How can a nanobody's loops satisfy a site where aromatic and aliphatic side chains lie close to charges of both signs? That was the problem posed by a SnoaL-like domain-containing protein from an unclassified Microbispora. Every structure and outcome here was computed, and nothing was measured.

The target sequence was: MPATPRDLLDRFQQAMLDFSPDSLADLFADEAIYEFVFWTPHRGPSQRYDGREEIRAGFRAAWGSVSKSPLTGFREVCVHETADAEVIISEGEMNAVNHATGRPFTSRFVLVLRARDGRIVHLRDYSDVLRTAAGLGRLTQLFDQVHAESAL

The starting nanobody was: EVQLQASGGGFVQPGGSLRLSCAASGATFRGFSSGWFRQAPGKEREFVSAIRSGGGDTHYYADSVKGRFTISRDNSKNTVYLQMNSLRAEDTATYYCAWTAIGGSGGFTDYWGQGTQVTVSS

Backbone model:
């Protein structure tokens, strides 16, 4: 039987904990979309990766500057099965550590996950960009990006 | 390690054209969004243009440059270009390129090139 949306949600979170771009990308259909809904640094639509291979390259690029995952776990807040059997909505909290400072932090998120034929075909990732950047010690970089995009 | 090299700046008269280049080593354009930003003396850095990788490229422009500037890429050279036409004195600035990748809860990574000076003057 093909993986359900719930199965794929669980595997997605495990791939994030494994810090494995390959394991993550392999959950997605060839032409799947990964959308970072709140990250819009360039006055355009949300940032996204189009297709499995762009997802793989994007996570390799984003994670390649650190030797160790900041993620230590996930807490399930609520999971909503929807009237569309392909779609599940997850409200969650990530637990993480800033390895440079040793300080733990948390950040909340919502995932809207569409599955088809045992693969993720579309993922909307509604992450809390501010809390995540603050926890990772990247607030200055985030502020520089926002200033560049906001043009006074 | 990713390194960005911005080039192509110079002196030009109003109405003239320049083409800026941002070449990357240590990474391919796949997986990144690339953008151009500029900063004039005494002003905040501002967004100029961006291009997102994907099946069909998506192009973004600040209102002040729309219709005059064109962003493009050449994947075989791992390079992003900014064609600047109909240049004006107010386009005078140091131009910076940046490549950004986002990894969900893992955060994001920015790489910035050294600036290249564009001066538009009579």
């Amino acid at each position: 039987m093909p993986a359900t949306p719930r199965d794929l949600l669980d595997r997605f979170q495990q791939a994030m904990l494994d810090f494995s771009p390959d394991s993550l990308a392999d959950l997605f259909a060839d032409e799947a979309i990964y959308e970072f809904v709140f990250w819009t640094p360039h006055r355009g639509p949300s940032q996204r990766y189009d297709g499995r291979e762009e997802i793989r390259a994007g996570f390799r690029a984003a994670w390649g500057s650190v030797s160790k995952s900041p993620l230590t776990g996930f807490r399930e807040v609520c999971v909503h099965e929807t009237a569309d059997a392909e779609v599940i909505i997850s409200e969650g909290e990530m637990n993480a550590v800033n390895h440079a400072t040793g300080r733990p932090f948390t950040s909340r998120f919502v995932l809207v996950l569409r599955a088809r034929d045992g693969r993720i075909v579309h993922l909307r990732d509604y992450s809390d960009v501010l809390r995540t950047a603050a926890g990772l010690g990247r607030l200055t970089q985030l502020f520089d990006q926002v200033h560049a995009e906001s043009a006074l | 390690e990713v390194q960005l090299q911005a080039s192509g700046g110079g002196f030009v008269q109003p109405g003239g054209s320049l083409r800026l280049s941002c070449a990357a080593s240590g990474a391919t354009f796949r997986g990144f969004s690339s953008g151009w930003f500029r900063q004039a003396p005494g002003k905040e850095r501002e967004f100029v243009s961006a291009i997102r990788s994907g099946g069909g490229d998506t192009h973004y422009y600040a209102d002040s440059v729309k219709g005059r500037f064109t962003i493009s890429r050449d994947n075989s050279k791992n390079t992003v270009y900014l064609q600047m036409n109909s240049l004006r004195a107010e386009d005078t600035a140091t131009y910076y390129c940046a490549w950004t990748a986002i990894g969900g809860s893992g955060g994001f990574t920015d790489y910035w090139g050294q600036g290249t000076q564009v001066t538009v003057s009579s």

Residues were numbered sequentially along each chain, without an antibody scheme. Each candidate was built on the best design so far, the reference, and compared with it.

The first candidate was p.Arg52Val/p.Gly107Ser. In CDR2, Arg52 lay against the target's like-charged Arg48, while CDR3's Gly107 grazed target Thr132 and Leu136. The pair ranked far lower. No reliable pose emerged, so contacts could not explain why.

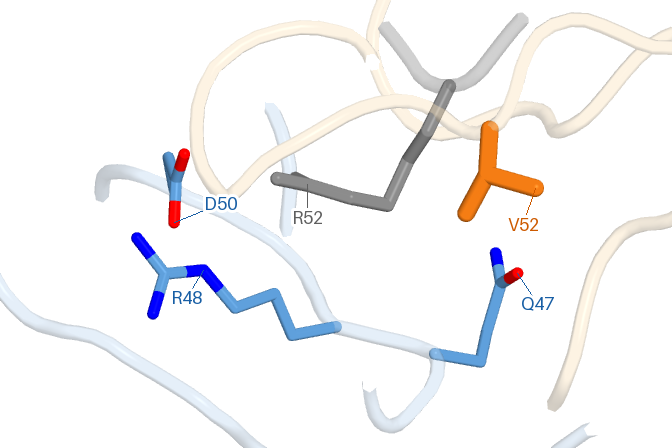
The p.Arg52Val site near target Gln47, Arg48 and Asp50, with the old side chain gray, the new orange and target residues blue. Here and below, any dashes link polar atoms that lie close in one sampled model; the text goes by what most predictions agree on, which may be fewer bonds.

Next came p.Ser53Gly/p.Gly55Asp, at CDR2 residues that brushed target Glu54 and Asp50, respectively. It was predicted to be neutral and was not kept. Asp55 formed a salt bridge with target Arg48, but the pose shifted and some CDR1 contacts disappeared, perhaps cancelling the gain.

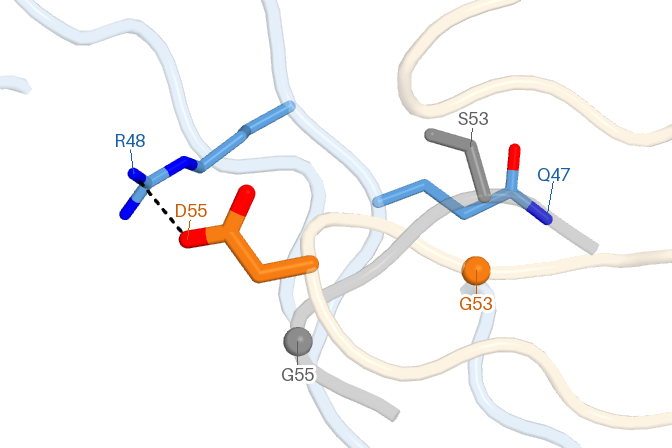
Changes p.Ser53Gly/p.Gly55Asp near target Gln47 and Arg48, with the old binder laid onto the new pose.

In CDR3, p.Thr100Glu/p.Ile102Tyr replaced a threonine skimming target Gln145 and an isoleucine nestled against target Phe36, Trp39 and Gln47. This came out far behind in the prediction. Both new side chains made hydrogen bonds, and Tyr102 kept the old packing partners. Binder Phe108 lost target Leu142, but the contacts hardly explained so large a drop.

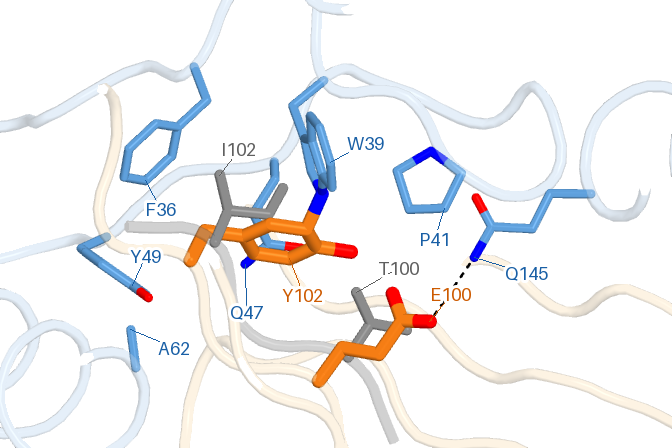
Changes p.Thr100Glu/p.Ile102Tyr among target Phe36, Trp39, Gln47 and Gln145.

Candidate p.Ala50Arg/p.Phe108Trp altered a CDR2 alanine resting on target His42 and a CDR3 phenylalanine against target Trp39, Arg138, Gln141 and Leu142. It was expected to enhance affinity and became the reference. Arg50 formed a salt bridge with target Glu149, while Trp108 met target Trp39, Ala133 and Arg138. Charge pairing, the broader ring or both may have helped.

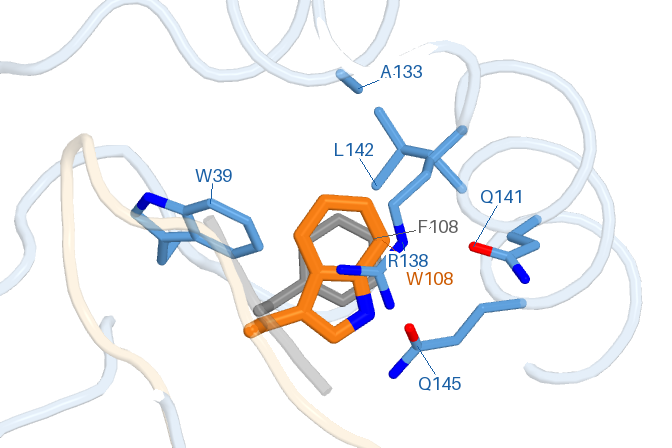
Change p.Phe108Trp beside target Trp39, Ala133 and Arg138.

Then came p.Phe32Met/p.Ser105Phe. CDR1's Phe32 had touched target Ala61, and CDR3's Ser105 target Met94. The candidate ranked higher, and both changes were carried forward. Met32 lay against target Gly58 and Ala61, while Phe105 reached target Met16, Leu71, Phe74, Met94, Phe109 and Ser127. Filling that largely hydrophobic pocket was a plausible reason, though neither change was tested alone.

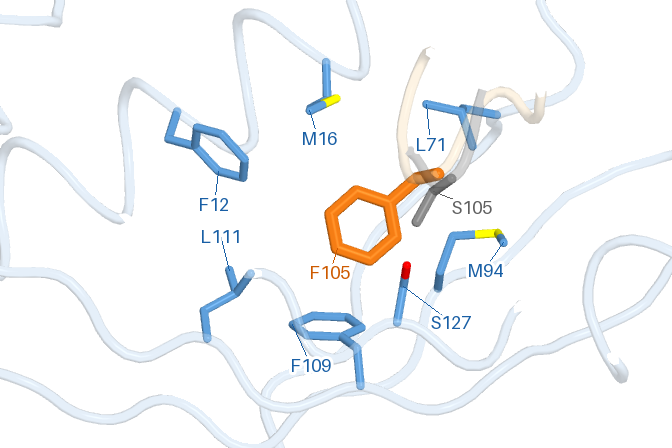
Change p.Ser105Phe among target Met16, Leu71, Met94 and Phe109.

With p.Arg50Ala/p.Trp108Phe, the starting residues replaced the arginine paired with target Glu149 and the tryptophan against target Trp39, Ala133, Arg138 and Leu142. The reversal was predicted to be deleterious. The salt bridge and the Ala133 contact vanished, supporting the earlier pair without separating its members.

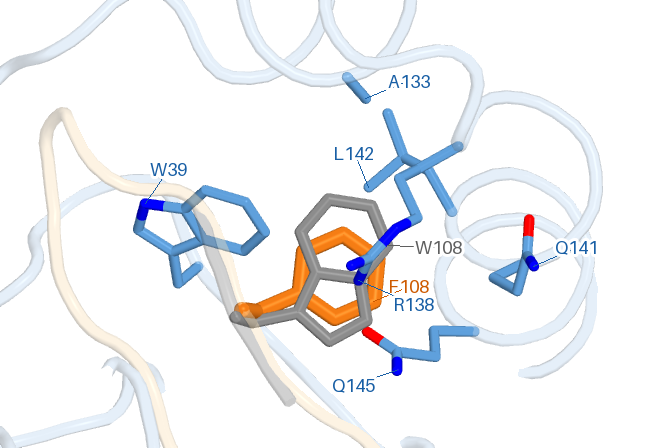
Change p.Trp108Phe beside target Trp39, Arg138, Gln141 and Leu142.

In CDR1, p.Arg30Tyr/p.Gly31Tyr replaced an arginine salt-bridged to target Glu54 and a glycine lightly touching target Arg48, Tyr49 and Glu54. It ranked lower. Tyr31 leaned on target Glu54 and Ala57, but Tyr30 scarcely reached that glutamate, suggesting that the new packing could not repay the lost charge pair.

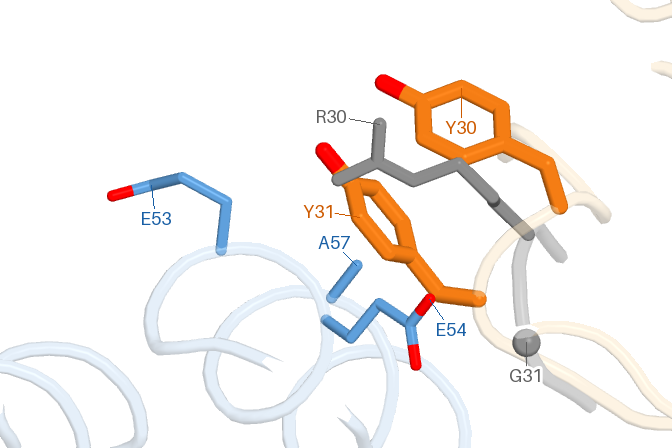
Changes p.Arg30Tyr/p.Gly31Tyr near target Glu53, Glu54 and Ala57.

Before p.Arg52Ala/p.Gly56Arg, CDR2's Arg52 rested on target Pro41 and paired with Glu149, while its Gly56 grazed target Asp50. These changes were expected to reduce affinity. Ala52 held no lasting contact, and Arg56 sat against target Arg48, so an attraction was probably traded for a repulsion.

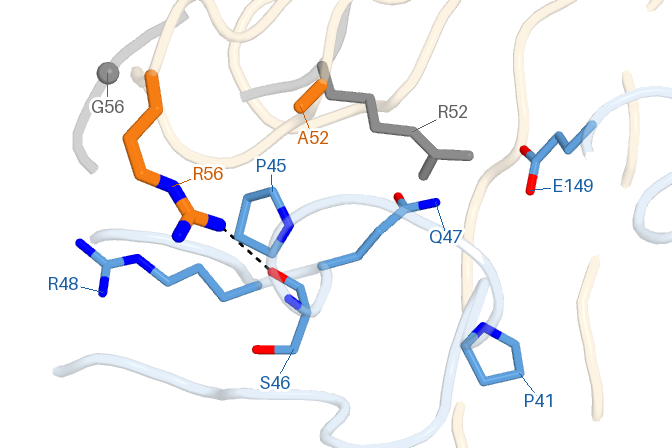
Changes p.Arg52Ala/p.Gly56Arg near target Pro41, Arg48 and Glu149.

Candidate p.Ile102Leu/p.Tyr111Phe concerned CDR3's isoleucine against target Phe36, Trp39 and Gln47, and its tyrosine hydrogen-bonded to the backbone of target Ala61. The prediction came out about level, and the reference stayed. Leu102 reproduced the isoleucine's contacts, and Phe111 kept the packing without the hydrogen bond, apparently a tolerable exchange.

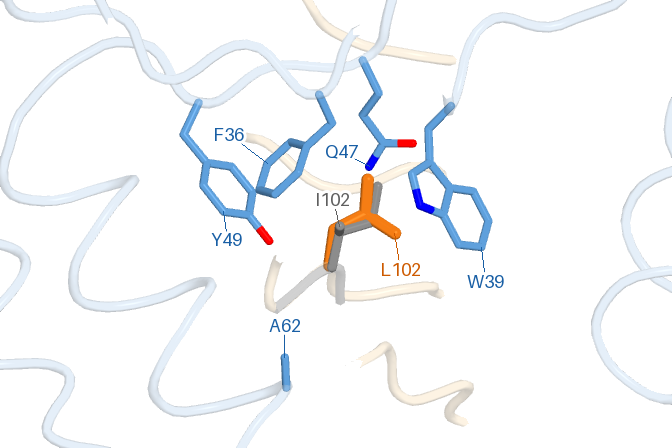
Change p.Ile102Leu against target Phe36, Trp39 and Gln47.

Candidate p.Gly54Ser/p.Ile102Leu altered the same isoleucine, along with a CDR2 glycine skimming target Pro45, Arg48 and Asp50. It came out ahead in the prediction and became the reference. Ser54 settled against target Pro45, binder Ser53 gained a backbone hydrogen bond with target Arg48, and binder Asp110 engaged target Arg138 and Gln145. Leu102 again kept the same partners, hinting at a role for Ser54 without isolating it.

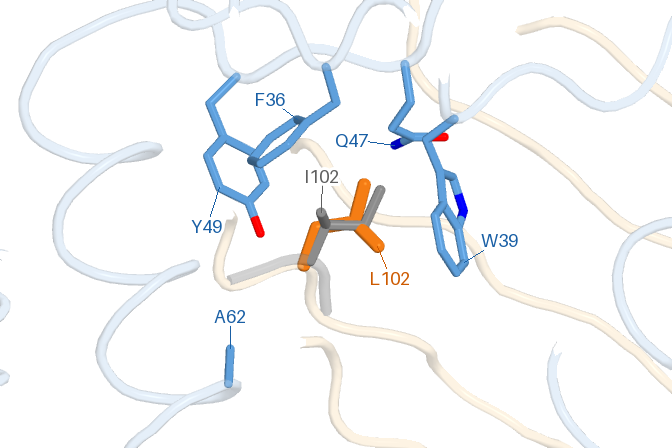
Change p.Ile102Leu with target Phe36, Trp39, Gln47 and Tyr49.

Next, p.Gly55Asp/p.Gly104Lys replaced a CDR2 glycine grazing target Arg48 and Asp50 and a CDR3 glycine grazing target Tyr34, Phe36, Phe59 and Asp125. It was predicted to be strongly deleterious. Lys104 paired with target Asp125, but Asp55 found no steady partner, and binder residues 52 to 54 lost contacts with target Glu149, Arg48 and Pro45. Burying lysine beside target Met16 and Phe109 may have cost more than its salt bridge returned.

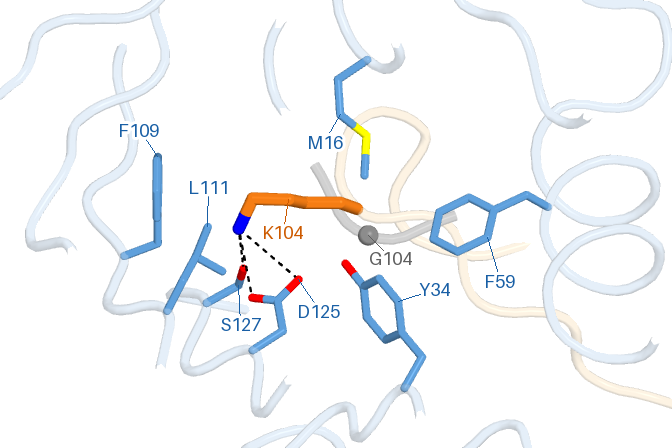
Change p.Gly104Lys among target Met16, Phe109, Asp125 and Ser127.

In p.Gly103Asn/p.Tyr111Asn, the outgoing CDR3 glycine had hydrogen-bonded through its backbone to target Trp63, and the tyrosine had held target Ala61. The candidate ranked far lower. Asn103 pressed against target Phe59, Ala62 and Trp63 without that bond, Asn111 merely brushed target Ser65, and the same CDR2 contacts disappeared. Crowding, loss of the ring or both could have been responsible.

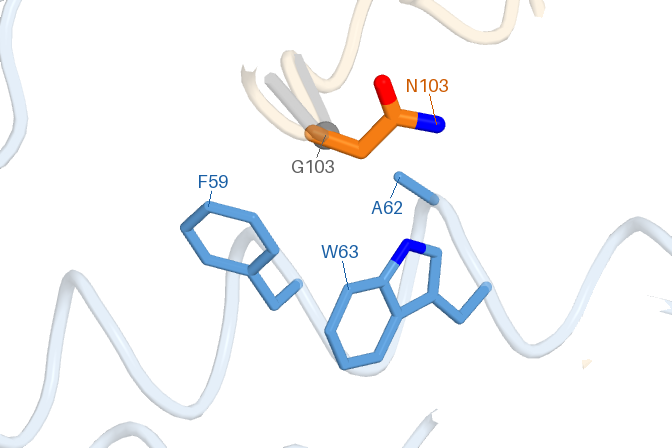
Change p.Gly103Asn beside target Phe59, Ala62 and Trp63.

Candidate p.Arg50Ser/p.Tyr111Leu exchanged the arginine paired with target Glu149 and the tyrosine lying on target Ala61. It was expected to reduce affinity sharply. Neither newcomer kept a stable contact, the pose shifted, and binder Arg52 left target Glu149 for the vicinity of Arg48. One or both old residues probably helped hold the pose.

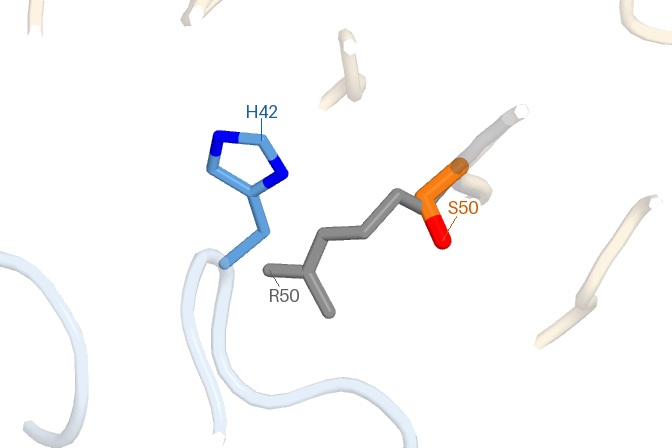
Change p.Arg50Ser near target His42, with the old binder laid onto the new pose.

Then came p.Gly31Ser/p.Gly55Arg. Binder Gly31 had made a backbone hydrogen bond to target Gln47, while binder Gly55 skirted target Arg48 and Asp50. The pair came out behind in the prediction. Ser31 met target Tyr49, and Arg55 lay against target Arg48, which lost its bond to binder Ser53. Charge repulsion may have contributed.

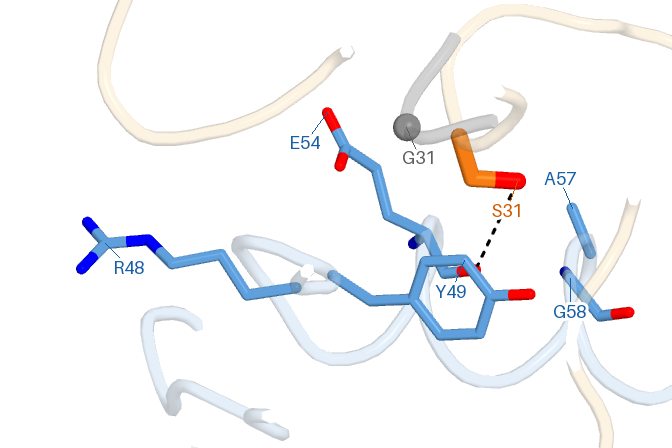
Change p.Gly31Ser near target Arg48, Tyr49 and Glu54.

Candidate p.Gly31Glu/p.Thr109Arg replaced that Gln47-bonded glycine and a CDR3 threonine hydrogen-bonded to the backbone of target Ala62. The prediction ranked it far lower. Glu31 touched target Tyr49 and Glu54, while Arg109 bonded to target Ser65 instead. Neighbouring acids and the lost threonine contact were both plausible costs.

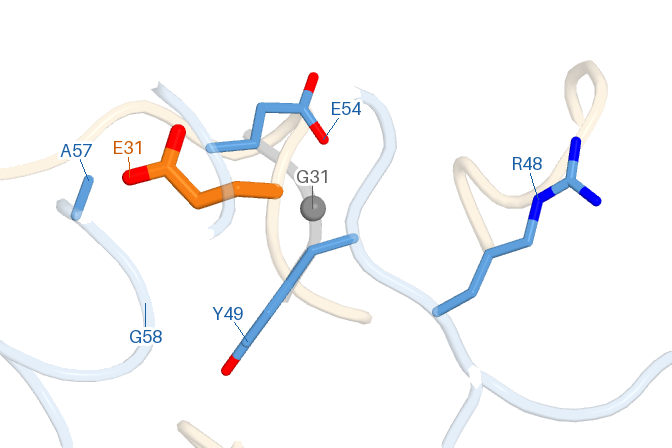
Change p.Gly31Glu near target Tyr49, Glu54 and Ala57.

With p.Gly31Tyr/p.Tyr111Arg, the changes fell on the glycine bonded to target Gln47 and the tyrosine against target Ala61. They were predicted to be deleterious. Tyr31 rested on target Glu54, which lost its packing with binder Arg30, and Arg111 only grazed target Ser65. Either disturbance might have explained the result.

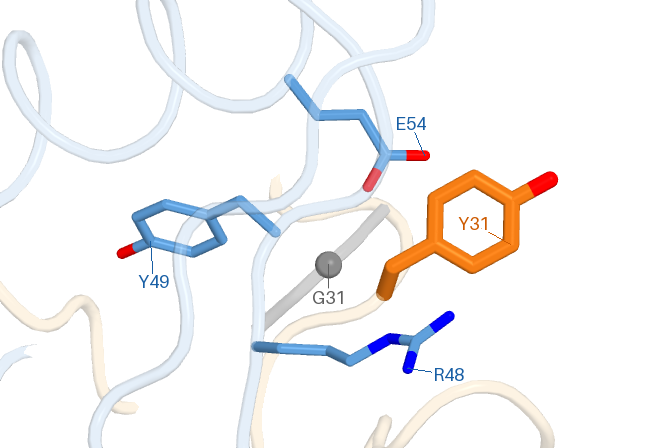
Change p.Gly31Tyr near target Arg48, Tyr49 and Glu54.

The best design overall therefore carried p.Phe32Met/p.Ala50Arg/p.Gly54Ser/p.Ile102Leu/p.Ser105Phe/p.Phe108Trp. It ranked far higher than the start, with a confidently predicted interface.

Its sequence was: EVQLQASGGGFVQPGGSLRLSCAASGATFRGMSSGWFRQAPGKEREFVSRIRSSGGDTHYYADSVKGRFTISRDNSKNTVYLQMNSLRAEDTATYYCAWTALGGFGGWTDYWGQGTQVTVSS

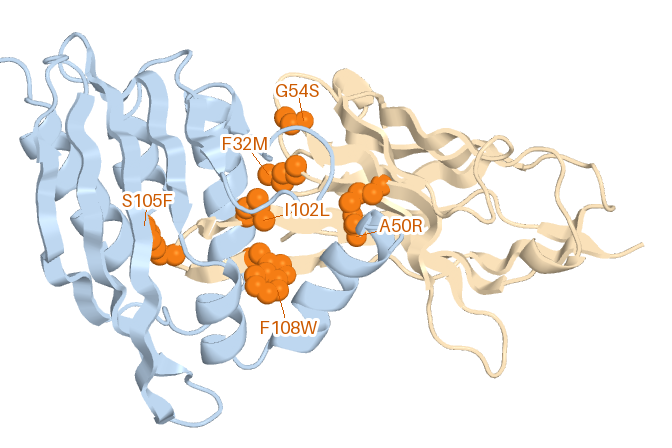
The final complex, with the target pale blue, the binder pale orange and side chains that differ from the start as orange spheres.

What, then, did this target want? In CDR3, the predictions favored hydrophobic packing: phenylalanine at 105 in the pocket around target Met94, leucine or isoleucine at 102 against target Phe36 and Trp39, tryptophan at 108 beside target Arg138, and an aromatic ring at 111 on target Ala61. Binder Thr109 and Asp110 added polar links. In the other loops, they favored arginines at 50 and 52 facing target Glu149, arginine at 30 beside target Glu54, methionine at 32 and serine at 54.

They disfavored candidates that replaced the binder's glycines at 31, 103 or 104, removed its ring at 111 or those arginines, or added positive charge beside target Arg48. Because changes came in pairs, each of these preferences remained an inference. Across the series, the predictions tended to favor new contacts that left the surrounding interface largely intact, and an added salt bridge or hydrogen bond did not guarantee a higher rank.